The surface this binder covers is a pair of neighboring helices and a short loop on a nucleotidyltransferase substrate binding protein of the HI0074 family. A tryptophan, a leucine and a proline form a hydrophobic patch there, bordered by charged residues, many of them acidic. Every structure and change in binding described here is computed, and none has been measured.

Target sequence: MLQTTHLERALKRLKEGWARYLAHSDDEQLRDGLIQRFEFTYEISHKIIKRYLELTSPSPDLYDRMDFADIIRSASEKGILEGDWRQWKKYRDRRNLTSHTYNETNAEIVVEIIPEFIEEVEYFLRKIK

Starting binder, a 74-residue minibinder: SKDEMQALEIYMKIYRLARAGDYDGARAVLKEAEFTDEEIEKSVEGLKVNPNSVSLFKFIVQIALKYVKRKNAQ

The binder's first helix lies against the target's Trp18 and Pro115, with salt bridges toward either end. Its fourth helix covers the target's Leu22 and reaches the adjoining loop. Each step makes one mutation in the current lead, the best design so far.

## Step 1: Arg16 to methionine

What happens with methionine in place of the binder's Arg16?

Prediction: The variant is predicted to bind more weakly, so the starting design remains the current lead. Arginine forms salt bridges with the target's Glu119 and Glu122. Methionine still rests against Glu119 but has no charge to pair with either, and a separate bridge from binder Glu9 to target Lys15 also disappears. This acidic spot probably favors a positive partner.

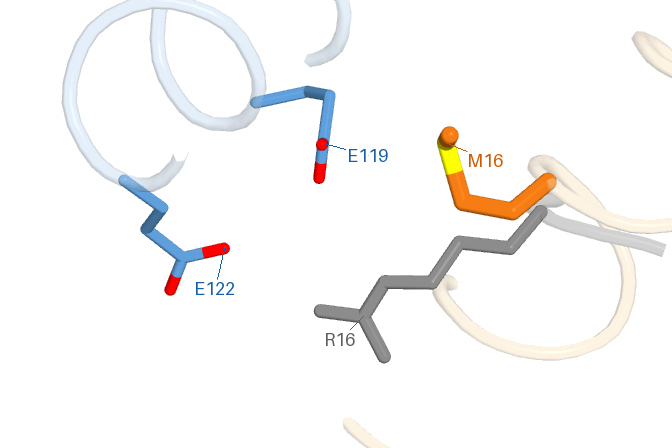
Methionine in place of binder Arg16, with the old side chain in gray, the new one in orange and target Glu119 and Glu122 in blue. These views use one predicted model apiece and draw its polar contacts as dashes; a bond that most other predictions lack is treated as absent in the text.

## Step 2: Tyr15 to leucine

How does the binder fare with leucine in place of its Tyr15?

Prediction: Much weaker binding is expected, and tyrosine stays. Its ring lies against the target's Pro115 and Glu119, whereas the leucine variant cannot be placed reliably on the target. Aromatic rings often stack well on proline, and a shorter, branched side chain may be unable to cover the same surface.

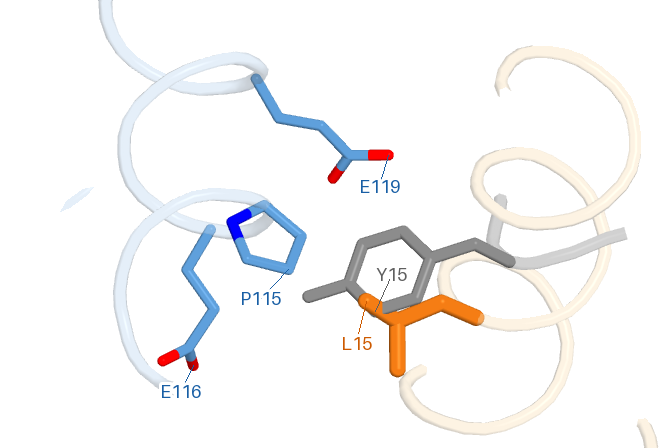
Leucine in place of binder Tyr15, with target Pro115, Glu116 and Glu119.

## Step 3: Lys58 to glutamate

What does glutamate in place of the binder's Lys58 do?

Prediction: This design is predicted to bind far more weakly and is set aside. Lysine runs along the target's Tyr21 and Leu22 and pairs with its Asp26. No dependable binding pose emerges for the variant, but repulsion between the new glutamate and that aspartate is a plausible cause.

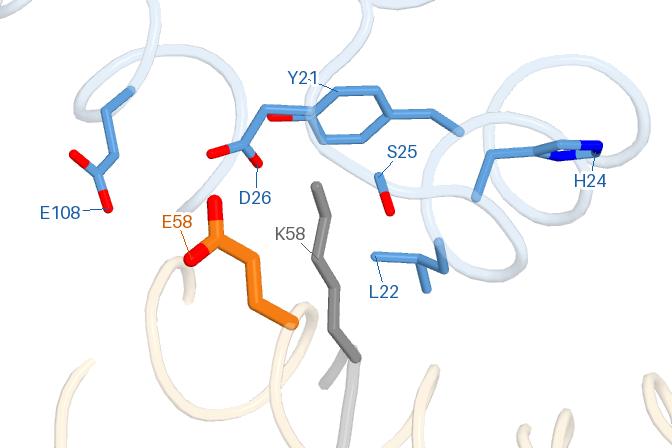
Glutamate in place of binder Lys58, overlaid on the earlier design's pose, with target Tyr21, Leu22 and Asp26.

## Step 4: Glu4 to aspartate

Does aspartate in place of the binder's Glu4 make a difference?

Prediction: Yes, the computed binding is much weaker, so glutamate is kept. Glutamate touches the target's Arg20 and Ala23 and forms a salt bridge with that arginine. Aspartate contacts only the target's Ala19 and Ala23. It has the same charge but is one carbon shorter, apparently too short to make the bridge.

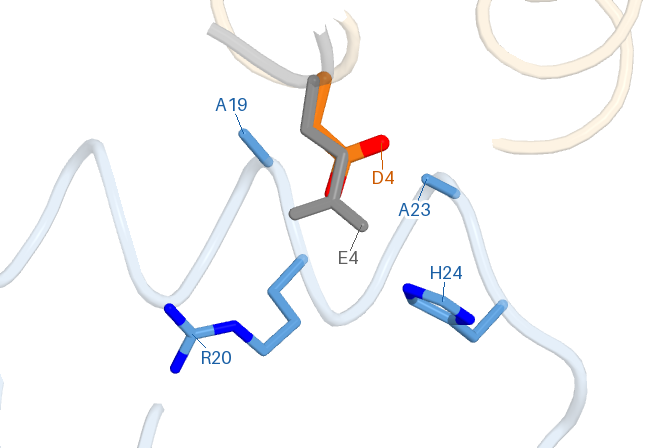
Aspartate in place of binder Glu4, with target Ala19, Arg20 and Ala23.

## Step 5: Lys58 to arginine

What happens with arginine in place of the binder's Lys58?

Prediction: The variant is predicted to bind more tightly and becomes the current lead. Arginine gives up the salt bridge to target Asp26 but stays against target Tyr21 and Leu22. It also reaches the target's Ser25 and hydrogen bonds to the target backbone at Tyr21 and His24. Its broad guanidinium group offers several donors, which may suit the carbonyls exposed where a helix ends. Elsewhere, binder Met12 shifts its contact from target Trp18 to Pro115.

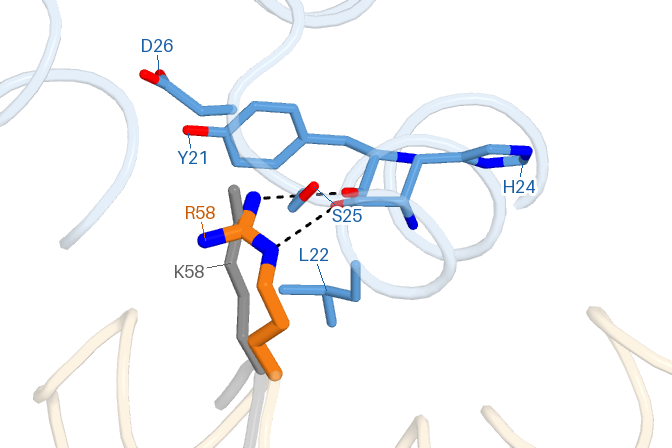
Arginine in place of binder Lys58, with target Tyr21, Leu22, His24, Ser25 and Asp26.

## Step 6: Phe57 to glutamine

How does glutamine in place of the binder's Phe57 fare?

Prediction: Tighter binding is predicted, and Gln57 joins Arg58 in the current lead. Phenylalanine nestles among the target's Trp18, Leu22 and Pro115. Glutamine keeps the first two contacts and adds a hydrogen bond to Trp18, whose ring NH can donate to an amide oxygen.

That bond may explain the gain, although other packing changes too. Binder Tyr11 now reaches target Pro115, binder Met12 regains target Trp18, and binder Glu4 picks up target Ala19.

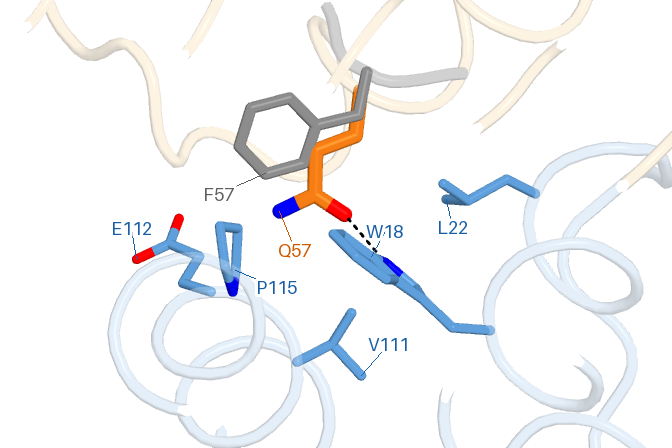
Glutamine in place of binder Phe57, with target Trp18, Leu22 and Pro115.

## Step 7: Met12 to isoleucine

What follows from isoleucine in place of the binder's Met12?

Prediction: The design is expected to bind much more weakly, so methionine stays. It spans the target's Trp18, Pro115 and Glu119, touching both helices. With isoleucine, the binder's position becomes uncertain. Both residues are hydrophobic, which suggests that methionine's length and flexibility matter here.

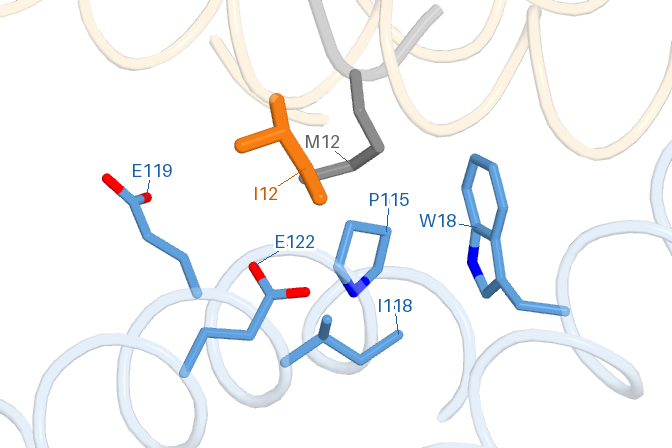
Isoleucine in place of binder Met12, with target Trp18, Pro115 and Glu119.

## Step 8: Gln62 to asparagine

Does asparagine in place of the binder's Gln62 change anything?

Prediction: Modelled binding is about the same, and the current lead stands. Glutamine hydrogen bonds to the target backbone at Leu22 and His24 and touches target Ala23. The shorter asparagine keeps only the Leu22 bond, and binder Glu4 loses its bridge to target Arg20. Possibly offsetting this, binder Arg58 gains a bond to the backbone of target Leu22 and a salt bridge with target Asp26.

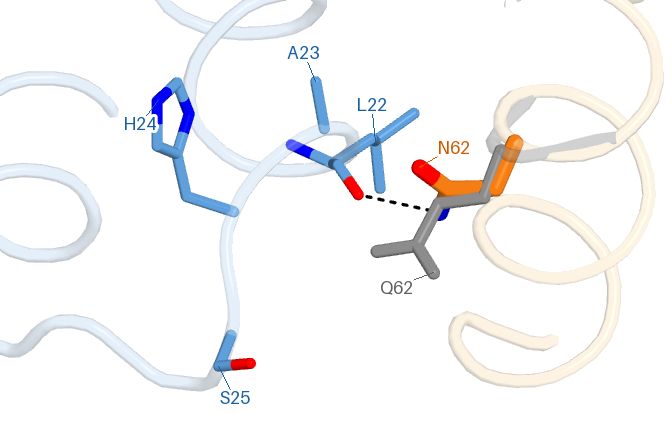
Asparagine in place of binder Gln62, with target Leu22, Ala23 and His24.

## Step 9: Met5 to aspartate

What is the effect of aspartate in place of the binder's Met5?

Prediction: Little change in binding is expected, and the mutation is not adopted. Methionine leans on the target's Lys15 and Glu16. Aspartate loses that packing and brings a negative charge close to the glutamate, while binder Glu4 loses touch with target Ala19. These changes look unfavorable, so the contacts do not explain the result.

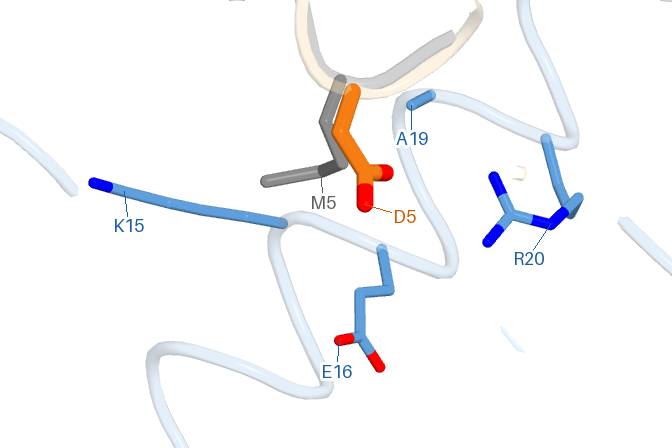
Aspartate in place of binder Met5, with target Lys15 and Glu16.

## Step 10: Arg58 to tyrosine

How does the binder do with tyrosine in place of its Arg58?

Prediction: It is predicted to bind about as tightly, and arginine stays. Tyrosine preserves the packing against target Tyr21 and Leu22, trading arginine's backbone bonds for a hydrogen bond to Tyr21. Binder Asn50 gains a bond to target Glu112 and binder Gln57 one to the backbone of target Val111, while binder Gln62 leaves target Ala23. Packing and hydrogen bonding seem to count for more here than positive charge.

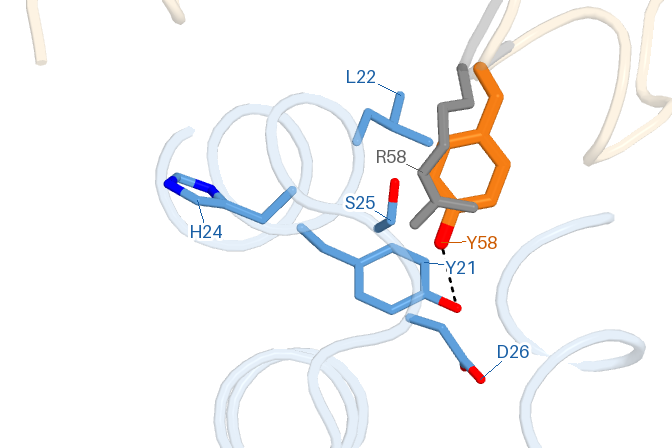
Tyrosine in place of binder Arg58, with target Tyr21, Leu22 and His24.

## Step 11: Tyr11 to valine

What comes of valine in place of the binder's Tyr11?

Prediction: Computed binding weakens sharply, and tyrosine is retained. Its ring covers the target's Trp18 and Pro115, while the valine variant finds no convincing placement. Valine is probably too small to span this patch, and its branched shape is also less suited to a helix.

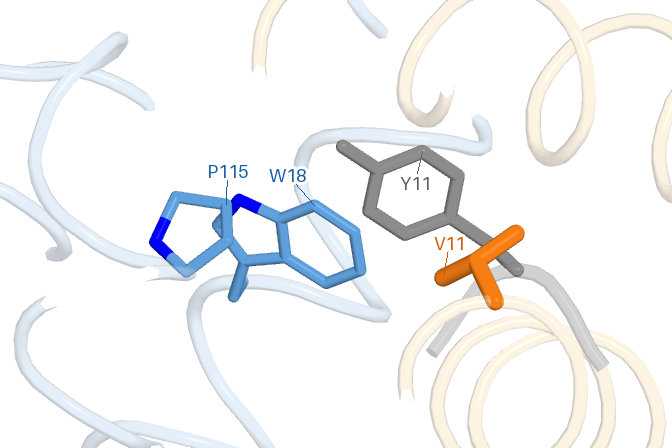
Valine in place of binder Tyr11, with target Trp18 and Pro115.

## Step 12: Arg19 to histidine

Does histidine in place of the binder's Arg19 matter?

Prediction: Expected binding hardly moves, so the current lead is unchanged. In the starting design this arginine bridges to target Glu82 and Glu119, but in the current lead it only grazes Glu119. Histidine makes no consistent contact, and binder Val54 loses touch with target Glu108. There seems to be little left to lose at position 19.

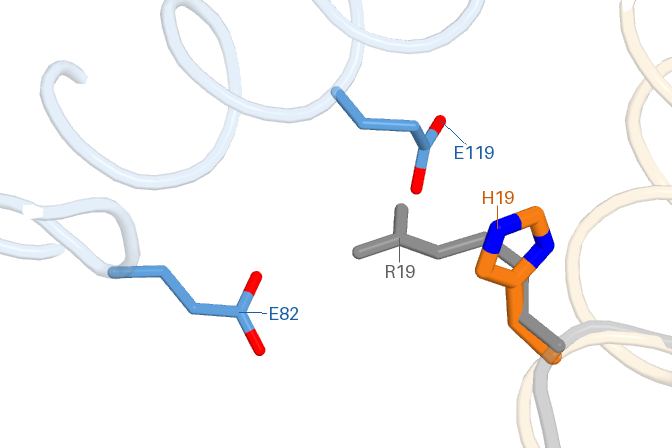
Histidine in place of binder Arg19, with target Glu82 and Glu119.

## Step 13: Met5 to lysine

What happens with lysine in place of the binder's Met5?

Prediction: The two designs are predicted to bind similarly, and methionine stays. Lysine keeps the contact with target Glu16 and adds a salt bridge to it, but no longer lies against target Lys15. The changes may cancel, or the bridge may be worth little if water competes for both charges.

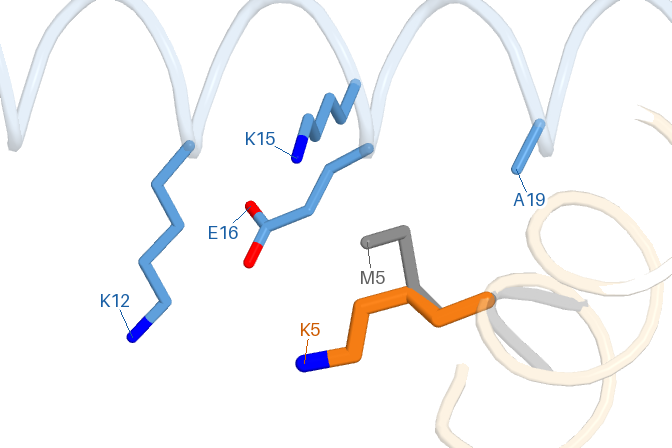
Lysine in place of binder Met5, with target Lys15 and Glu16.

## Step 14: Asn50 to lysine

How does lysine in place of the binder's Asn50 fare?

Prediction: Far weaker binding is predicted, and asparagine is kept. It sits in a binder loop and only brushes the target's Glu112. Lysine might seem a natural partner for that acid, yet the variant yields no trustworthy complex. The contacts do not account for this, though asparagine may help shape the loop.

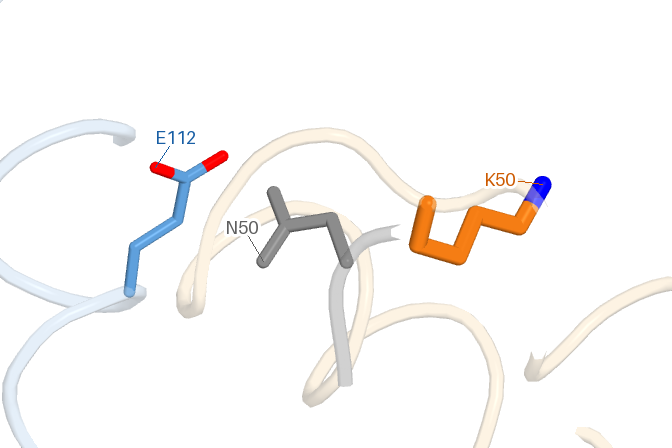
Lysine in place of binder Asn50, overlaid on the earlier design's pose, with target Glu112.

## Step 15: Arg16 to lysine

What does lysine in place of the binder's Arg16 do?

Prediction: Modelled binding holds roughly steady, and arginine remains. Lysine still touches target Glu119 but forms neither of arginine's salt bridges. Binder Arg19 now pairs with that glutamate, and binder Val54 loses contact with target Glu112. Methionine loses the same bridges and fares worse, so positive charge near these acids may matter more than the exact pairing.

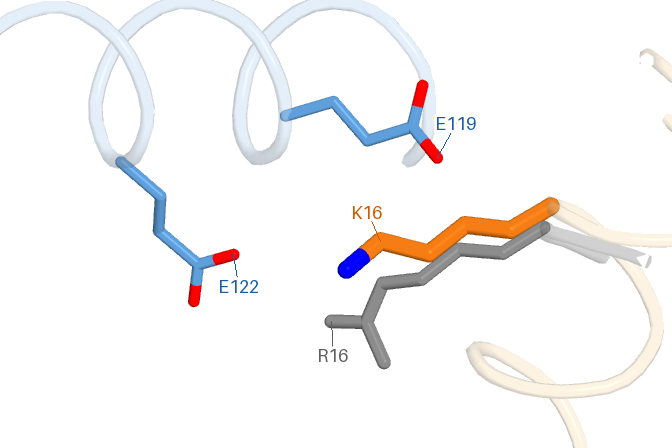
Lysine in place of binder Arg16, with target Glu119 and Glu122.

## Step 16: Arg19 to glutamine

What is the effect of glutamine in place of the binder's Arg19?

Prediction: No clear difference in binding is computed, so the current lead stands. Arginine's faint contact with target Glu119 gives way to no lasting contact, and binder Val54 slips off target Glu112. As with histidine, the result suggests that this position contributes little.

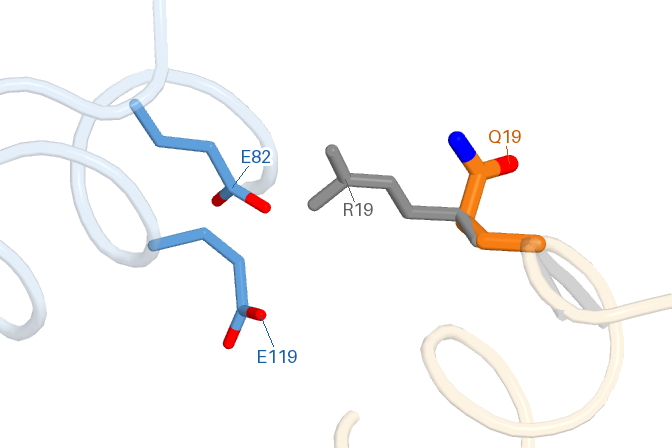
Glutamine in place of binder Arg19, with target Glu82 and Glu119.

## Step 17: Met5 to tryptophan

How does the binder fare with tryptophan in place of its Met5?

Prediction: It is expected to bind about as well, and the mutation is not carried forward. The large ring keeps methionine's contacts with target Lys15 and Glu16 and extends to target Lys12, while binder Arg19 bridges to target Glu82 and Glu119. With acidic, basic and aromatic replacements all making little difference, position 5 looks peripheral.

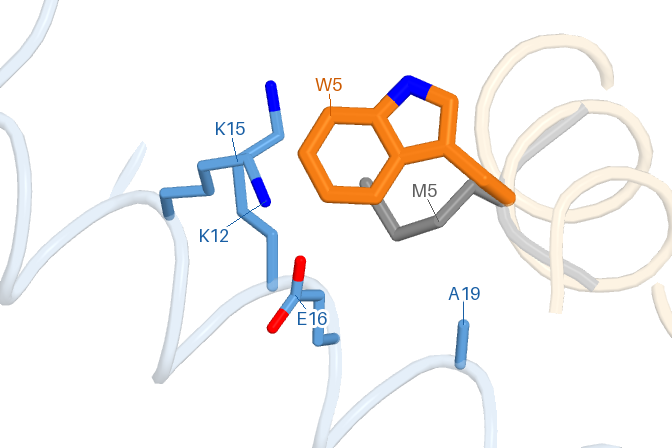
Tryptophan in place of binder Met5, with target Lys12, Lys15 and Glu16.

## What this target wants

The best design carries arginine in place of Lys58 and glutamine in place of Phe57. It is predicted to bind much more tightly than the starting design, with a confidently modelled interface.

Final sequence: SKDEMQALEIYMKIYRLARAGDYDGARAVLKEAEFTDEEIEKSVEGLKVNPNSVSLQRFIVQIALKYVKRKNAQ

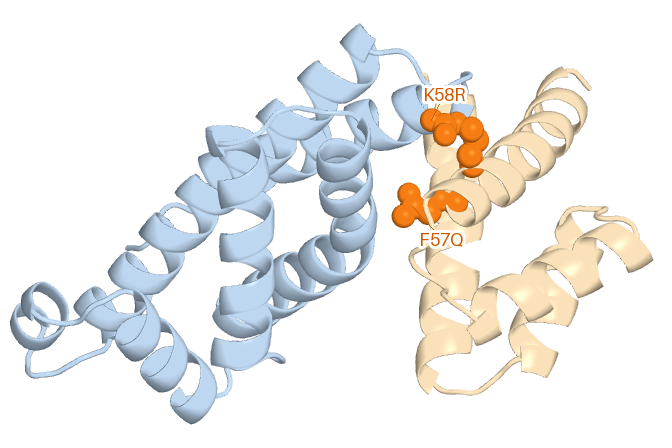
The final complex, with the target in pale blue, the binder in pale orange and the changed binder side chains, Gln57 and Arg58, as orange spheres.

The predictions favor broad coverage of the target's Trp18 and Pro115, supplied by aromatic rings at binder positions 11 and 15 and a flexible methionine at 12. Binder Leu8, Val54 and Val61 add packing but are untested. On the binder's fourth helix, the favored side chains both pack and hydrogen bond: glutamine at 57 facing target Trp18, and arginine or tyrosine at 58 facing target Tyr21. Either glutamine or asparagine serves at binder position 62.

At the edges, the predictions favor a glutamate at binder position 4, long enough to reach target Arg20, and a positive charge at binder position 16, near target Glu119 and Glu122. Binder positions 5 and 19 tolerate every replacement tried without a predicted gain. The binder changes to avoid are shorter, branched side chains at 11, 12 and 15, a shorter acid at 4, loss of charge at 16, a negative charge at 58 and lysine in place of the loop's Asn50.